Designing a minibinder against a RelE/ParE family toxin

The target is a type II toxin-antitoxin system RelE/ParE family toxin from Acidimicrobiales.

Target sequence: MPTRSVRLRERAAADIDRAVDFYLAEADTEVALRFVDAVARAVGQISRSPQSGSLQFSYELEIPGLRVRPLARFPYLVFYVVVDDVVDVWRILHTRRDIPSAIGDQIGT

Starting binder sequence: QRRRERSRPIARTIRRWFEKILKHVKPRKPDNGDDDDDEPEEQLPEIFKIFVRLFRLFPGVDPDDVEELYREFKRSFRRL

The predicted pose of the binder on its target:
């Protein structure tokens, strides 16, 4: 079985929660549903091919193994690491966020 | 305190997302016959497909629990 178990960190869950609130307020239920579906599809794809995410932020942030994968049709990025057989999703952040700051807040940088 | 961050809260969190969305799916006037699918109950299968997709990604999800959750959503939605 090539798929991996997925763990969603509390901050990643909060990121999704905020995005759902945003789309419910600024668009409608259809857009909010499509956002959640895009998250599910991206995480599913990560679970099947965990090595496919880009390492472009790993070197910049000095976090070995930090991978990123964009959501389809939404301006959000899924940040994750693979530890043993588990995909550990750290954050789901809007592409216009200050990524170093958003991730660094959790590690105190 | 740390046990509150375990994977069990993730199932509760996913449920919360869908409850938020479901609360925004409101009944329409029954005499509205436009081309849009405004019937709230007709949207429920698509909402649930997405919900099931999310639950299948996380450990500890039992297929029977997913089916029971669908029936629960269906009952809550029909209460209107």
């Amino acid at each position: 079985m090539p798929t991996r178990s997925v763990r969603l960190r509390e901050r990643a869950a909060a990121d999704i929660d905020r995005a759902v609130d945003f789309y419910l307020a600024e668009a409608d239920t259809e857009v909010a549903l499509r956002f959640v579906d895009a998250v599910a599809r991206a995480v599913g794809q990560i679970s099947r091919s965990p090595q496919s995410g880009s390492l472009q932020f790993s070197y910049e942030l000095e976090i070995p193994g930090l991978r990123v994968r964009p959501l389809a049709r939404f301006p959000y990025l899924v940040f994750y690491v693979v530890v043993d057989d588990v995909v550990d999703v750290w954050r789901i952040l809007h592409t216009r966020r200050d990524i170093p700051s958003a991730i660094g807040d959790q590690i105190g940088t | 305190q740390r046990r509150r961050e375990r994977s069990r809260p993730i199932a509760r969190t996913i449920r919360r997302w869908f409850e938020k969305i479901l609360k925004h799916v409101k009944p329409r006037k029954p005499d509205n016959g436009d081309d849009d699918d405004d019937e709230p109950e007709e949207q429920l299968p698509e909402i649930f497909k997405i919900f099931v997709r999310l639950f299948r990604l996380f450990p500890g999800v039992d297929p029977d629990d997913v089916e029971e959750l669908y029936r629960e959503f269906k009952r809550s939605f029909r209460r209107l």

Every structure and effect reported here comes from computer prediction, not measurement.

What happens when the starting binder receives I50K, L57A and F58A?

Result: Predicted binding is much weaker, with no reliable pose. In the starting design, Ile50 rests on the target's Leu33, Val36 and Asp37, Leu57 on its Ala40 and Val43, and Phe58 on its Val6 and Leu8. Losing so much nonpolar contact probably hurts, but no single change can be blamed.

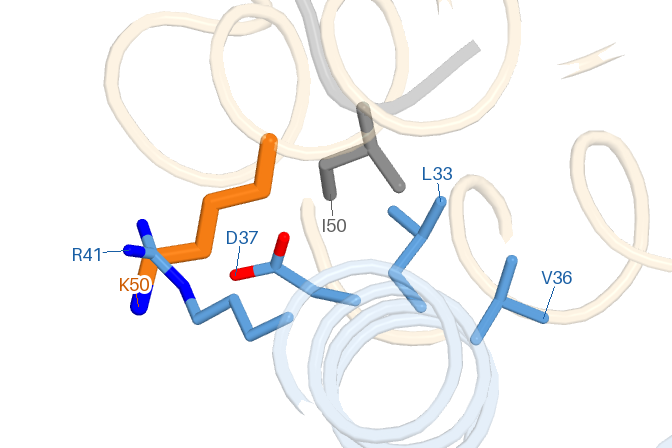
I50K overlaid on the earlier pose near target Leu33, Val36 and Asp37, with the old side chain gray, the new one orange and target residues blue. These views use one predicted model apiece and draw its polar contacts as dashes; the description keeps to bonds found in a majority of the models.

How does the starting binder fare with Q43R, P45R and L57A?

Result: Predicted binding is stronger, and this design becomes the running best. Positions 43 and 45 make no lasting target contact before or after. Ala57 keeps leucine's contacts with target Ala40 and Val43, and the binder's Phe58 now reaches Val43 too. A small side chain evidently suffices at 57, though the credit cannot be divided.

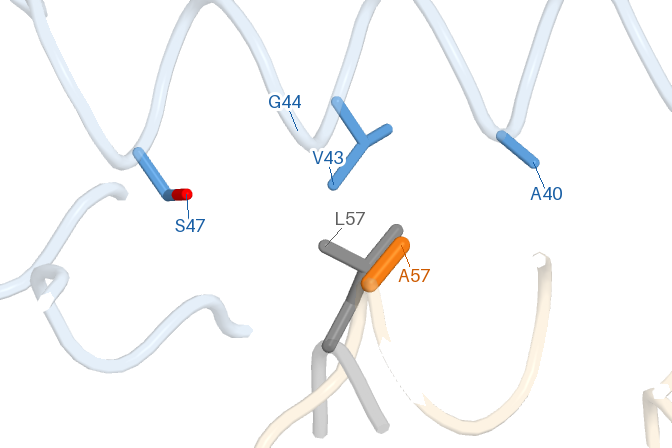
L57A beside target Ala40 and Val43.

What do W17V, I47L and I50N do to the running best?

Result: Together they are predicted to weaken binding. Trp17 covers target Leu8, Ala13, Ile16 and Asp17 and hydrogen-bonds to Asp17, whereas valine reaches only Val20. Leu47 and Asn50 both stay against target Leu33, but Asn50 loses Asp37. The missing tryptophan ring is a plausible cause, though not an isolated one.

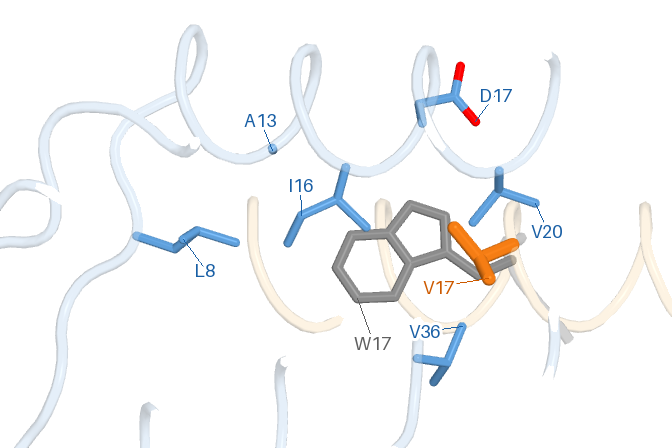
W17V among target Leu8, Ala13, Ile16, Asp17 and Val20.

What is the effect of E5K with K20L?

Result: Predicted binding is weaker, and the pose is uncertain. The binder's Glu5 has no stable target contact, while its Lys20 forms salt bridges with target Asp17 and Asp21. Leucine cannot pair with these acids, which may explain the loss.

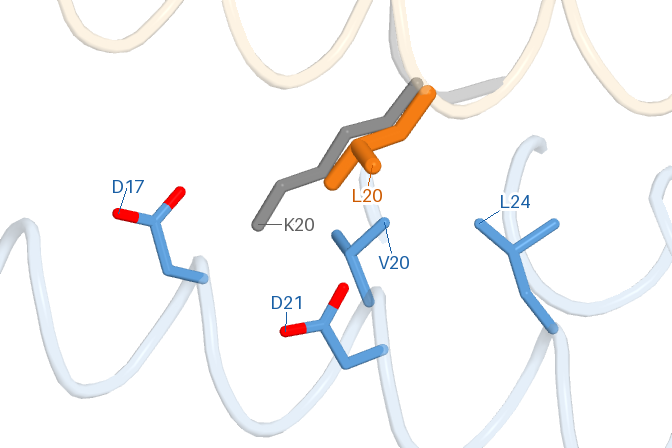
K20L near target Asp17, Asp21 and Leu24.

What follows from P9W in the binder's first helix?

Result: The change is predicted to strengthen binding and joins the running best. Proline makes no consistent target contact, but tryptophan lies against target Leu8, Glu10 and Ala13. Its broad ring likely buries more surface, and removing proline may also steady the helix.

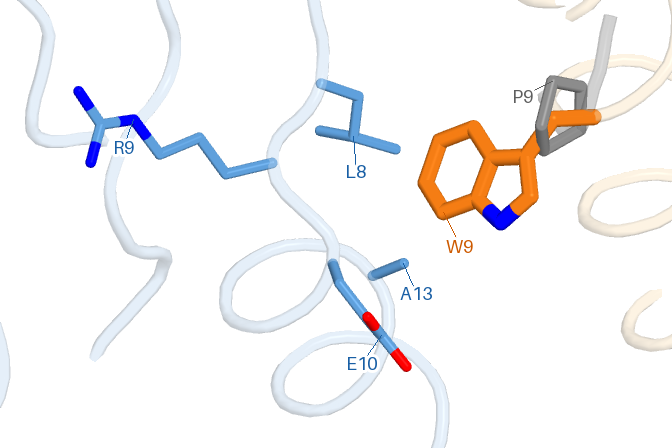
P9W beside target Leu8, Glu10 and Ala13.

How do R53M and A57E affect the second helix's contacts?

Result: Predicted binding is weaker. Met53 still touches target Ala40 and Arg41 and avoids arginine's like-charge pairing with Arg41, but the salt bridge to target Asp37 is gone. Glu57 shifts from target Ala40 and Val43 to Val43 and Gly44, putting a charge on nonpolar surface. Either change could be responsible.

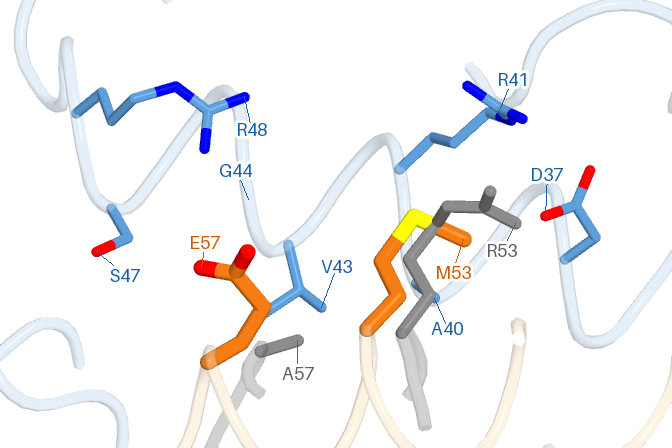
R53M and A57E along target Asp37, Ala40, Arg41, Val43 and Gly44.

What about R3Q, near the binder's N-terminus?

Result: Predicted binding is essentially unchanged, so the running best keeps Arg3. Neither side chain settles against the target, which probably explains the indifference.

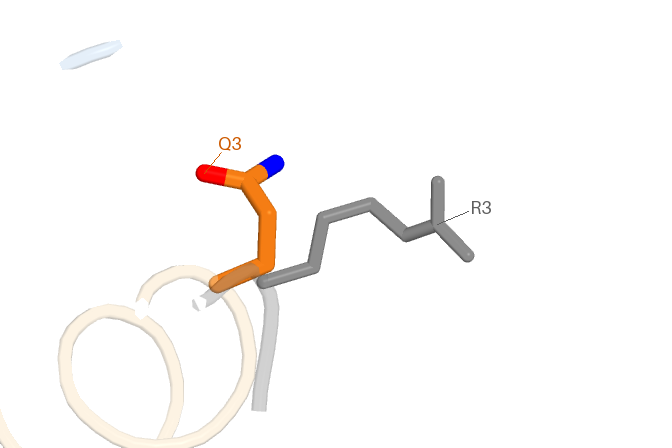
R3Q, with no target residue near enough to draw.

What comes of combining I21E, R53L and A57S?

Result: These changes are predicted to weaken binding greatly, leaving no trustworthy pose. Glutamate replaces an isoleucine that nestles among target Val20, Ala32 and Leu33, where burying a charge is likely costly. Leu53 cannot form the salt bridge to target Asp37, and serine adds polarity at the spot facing Ala40 and Val43. Their separate effects are unknown.

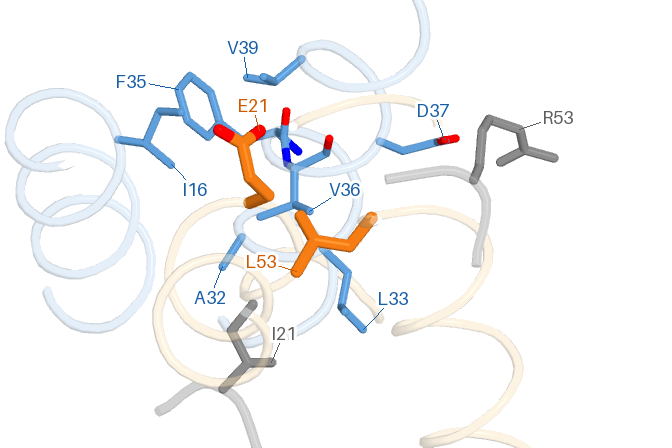
I21E and R53L overlaid on the earlier pose near target Ala32, Leu33, Val36 and Asp37.

What does W17M do on its own?

Result: Predicted binding is much weaker. Of tryptophan's partners on the target, Leu8, Ala13, Ile16 and Asp17, methionine keeps only Ile16, and the hydrogen bond to Asp17 disappears. Being hydrophobic seems insufficient here without the ring's breadth and its NH donor.

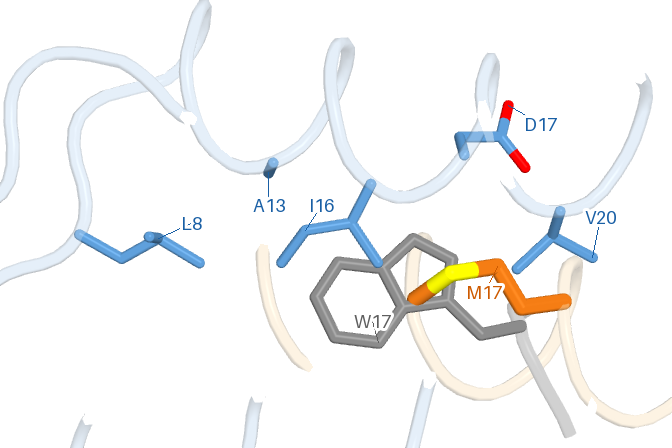
W17M near target Leu8, Ala13, Ile16 and Asp17.

How does the design respond to R6H?

Result: Stronger binding is predicted, making this the running best. Arginine has no persistent target contact, while histidine sits against target Arg7 and Leu8 and hydrogen-bonds to the Leu8 backbone. The compact polar ring appears to suit the edge of this strand. The binder's Phe51 also gains contact with target Val36.

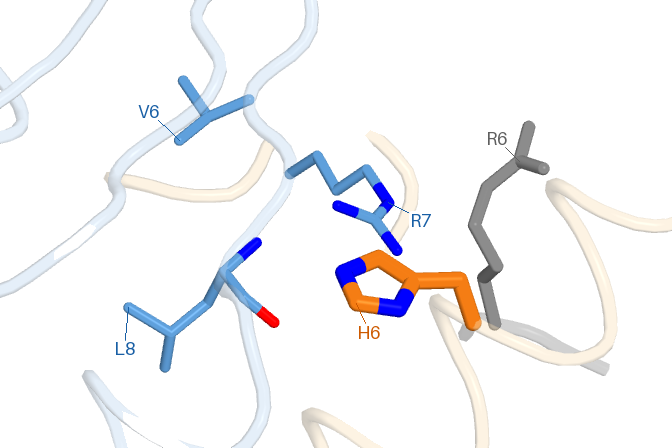
R6H beside target Val6, Arg7 and Leu8.

What happens with F58H, in the loop after the second helix?

Result: This change is predicted to weaken binding sharply. Phenylalanine touches target Val6, Leu8 and Val43. Histidine leaves both valines for Arg7 and Leu8 and hydrogen-bonds to the Leu8 backbone, while the binder's His6 loses its packing against Leu8. The new bond apparently cannot repay the lost hydrophobic contact.

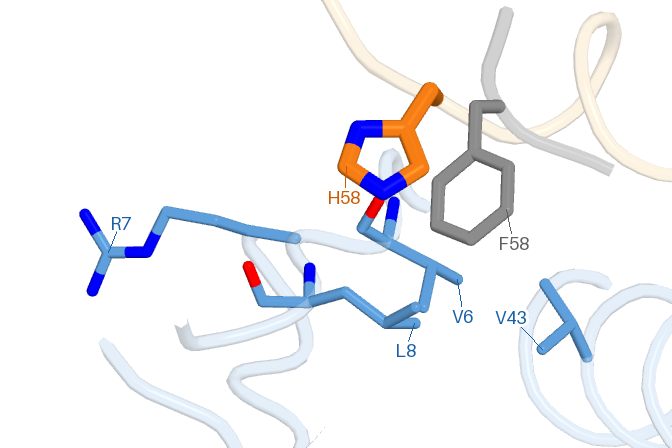
F58H among target Val6, Arg7, Leu8 and Val43.

How does W17M fare now that His6 is in the binder?

Result: Predicted binding is weaker. Methionine again holds only target Ile16, giving up Ala13, Asp17 and the hydrogen bond. The binder's Ile21 also loses touch with target Ala32.

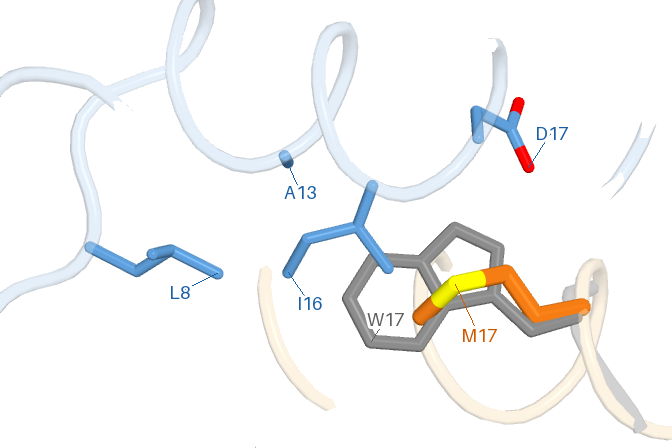
W17M beside target Ala13, Ile16 and Asp17.

What do S7Y and E46R bring?

Result: The pair is predicted to strengthen binding and enters the running best. Neither original residue engages the target steadily. Tyr7 only grazes target Ser5 and Val6, while Arg46 lies against target Leu33 and takes over a salt bridge to Glu30 that the binder's Arg43 had been making. Swapping an acid for a base near Glu30 plausibly helps, but neither change is tested alone.

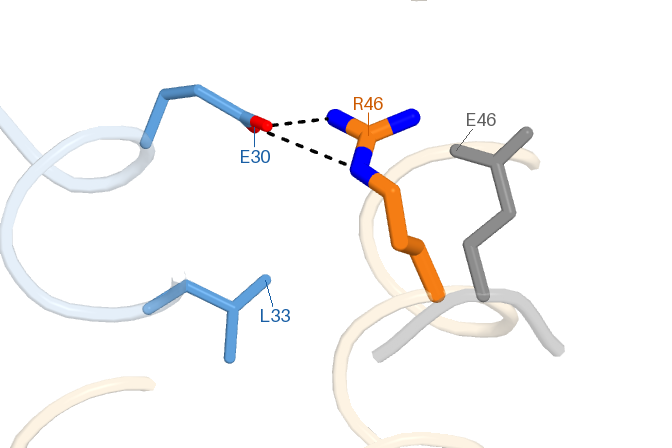
E46R next to target Glu30 and Leu33.

What is the outcome of W17M together with F58P?

Result: Predicted binding is far weaker, and no dependable pose emerges. The design loses both the ring on target Ala13, Ile16 and Asp17 and the ring on target Val6, Leu8 and Val43. Proline may also distort the binder's loop.

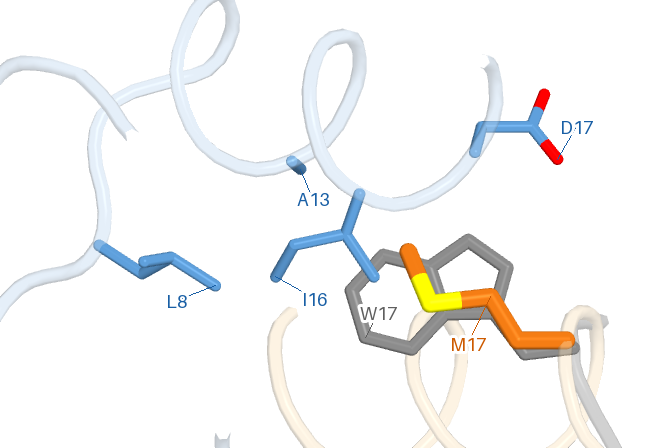
W17M near target Leu8, Ala13, Ile16 and Asp17.

What does adding a hydroxyl through F58Y do?

Result: Much weaker binding is predicted. Tyrosine keeps target Val6 and Val43 but loses Leu8. Elsewhere, the binder's Trp17 stops packing against target Asp17, and its Ile50 leaves target Val36. As with histidine, a polar group seems poorly suited to this nonpolar site.

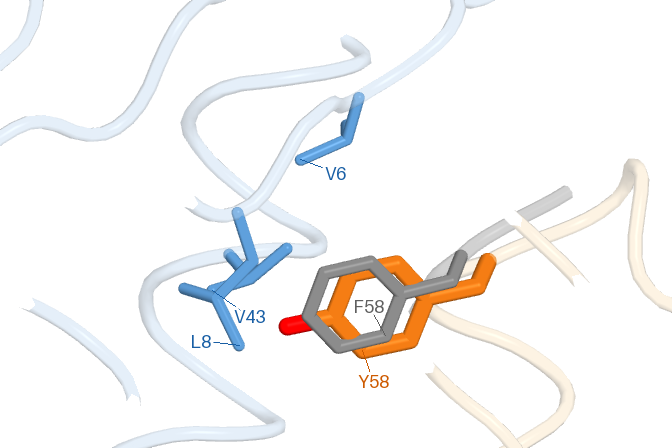
F58Y among target Val6, Leu8 and Val43.

What does I50K do as a single change?

Result: It is predicted to weaken binding. Lysine retains target Leu33 and Asp37 but loses Val36, and no salt bridge to Asp37 appears. Isoleucine's branched, nonpolar shape probably fits this surface better.

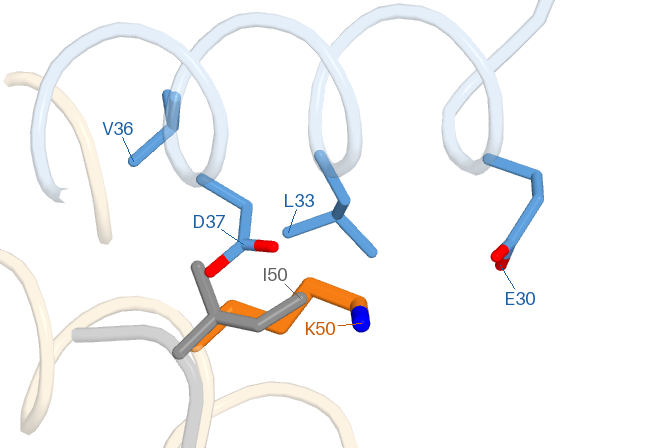
I50K beside target Leu33, Val36 and Asp37.

The best design overall carries R6H, S7Y, P9W, Q43R, P45R, E46R and L57A. Its predicted binding is much stronger than the starting binder's, and its interface is modelled with confidence.

Final binder sequence: QRRREHYRWIARTIRRWFEKILKHVKPRKPDNGDDDDDEPEERLRRIFKIFVRLFRAFPGVDPDDVEELYREFKRSFRRL

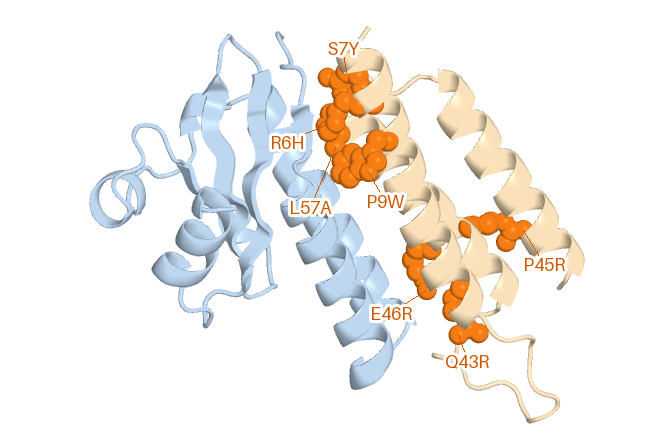
The final complex, with the target pale blue, the binder pale orange and side chains that differ from the start as orange spheres.

The predictions favor a binder that covers the target's nonpolar patches with well-fitted side chains. Single changes support Trp17 over target Ala13, Ile16 and Asp17, Phe58 against Val6, Leu8 and Val43, and Ile50 on Leu33 and Val36. They also support Trp9 and His6 around target Leu8, with His6 bonding to its backbone.

With less certainty, because the evidence comes from combined changes, the predictions favor a nonpolar residue at binder position 21, alanine at 57, and positive charges facing the target's acids: Lys20 toward Asp17 and Asp21, Arg46 toward Glu30, and Arg53 toward Asp37. They argue against shrinking Trp17, adding polarity at 50 or 58, and trading those salt bridges for hydrophobic side chains.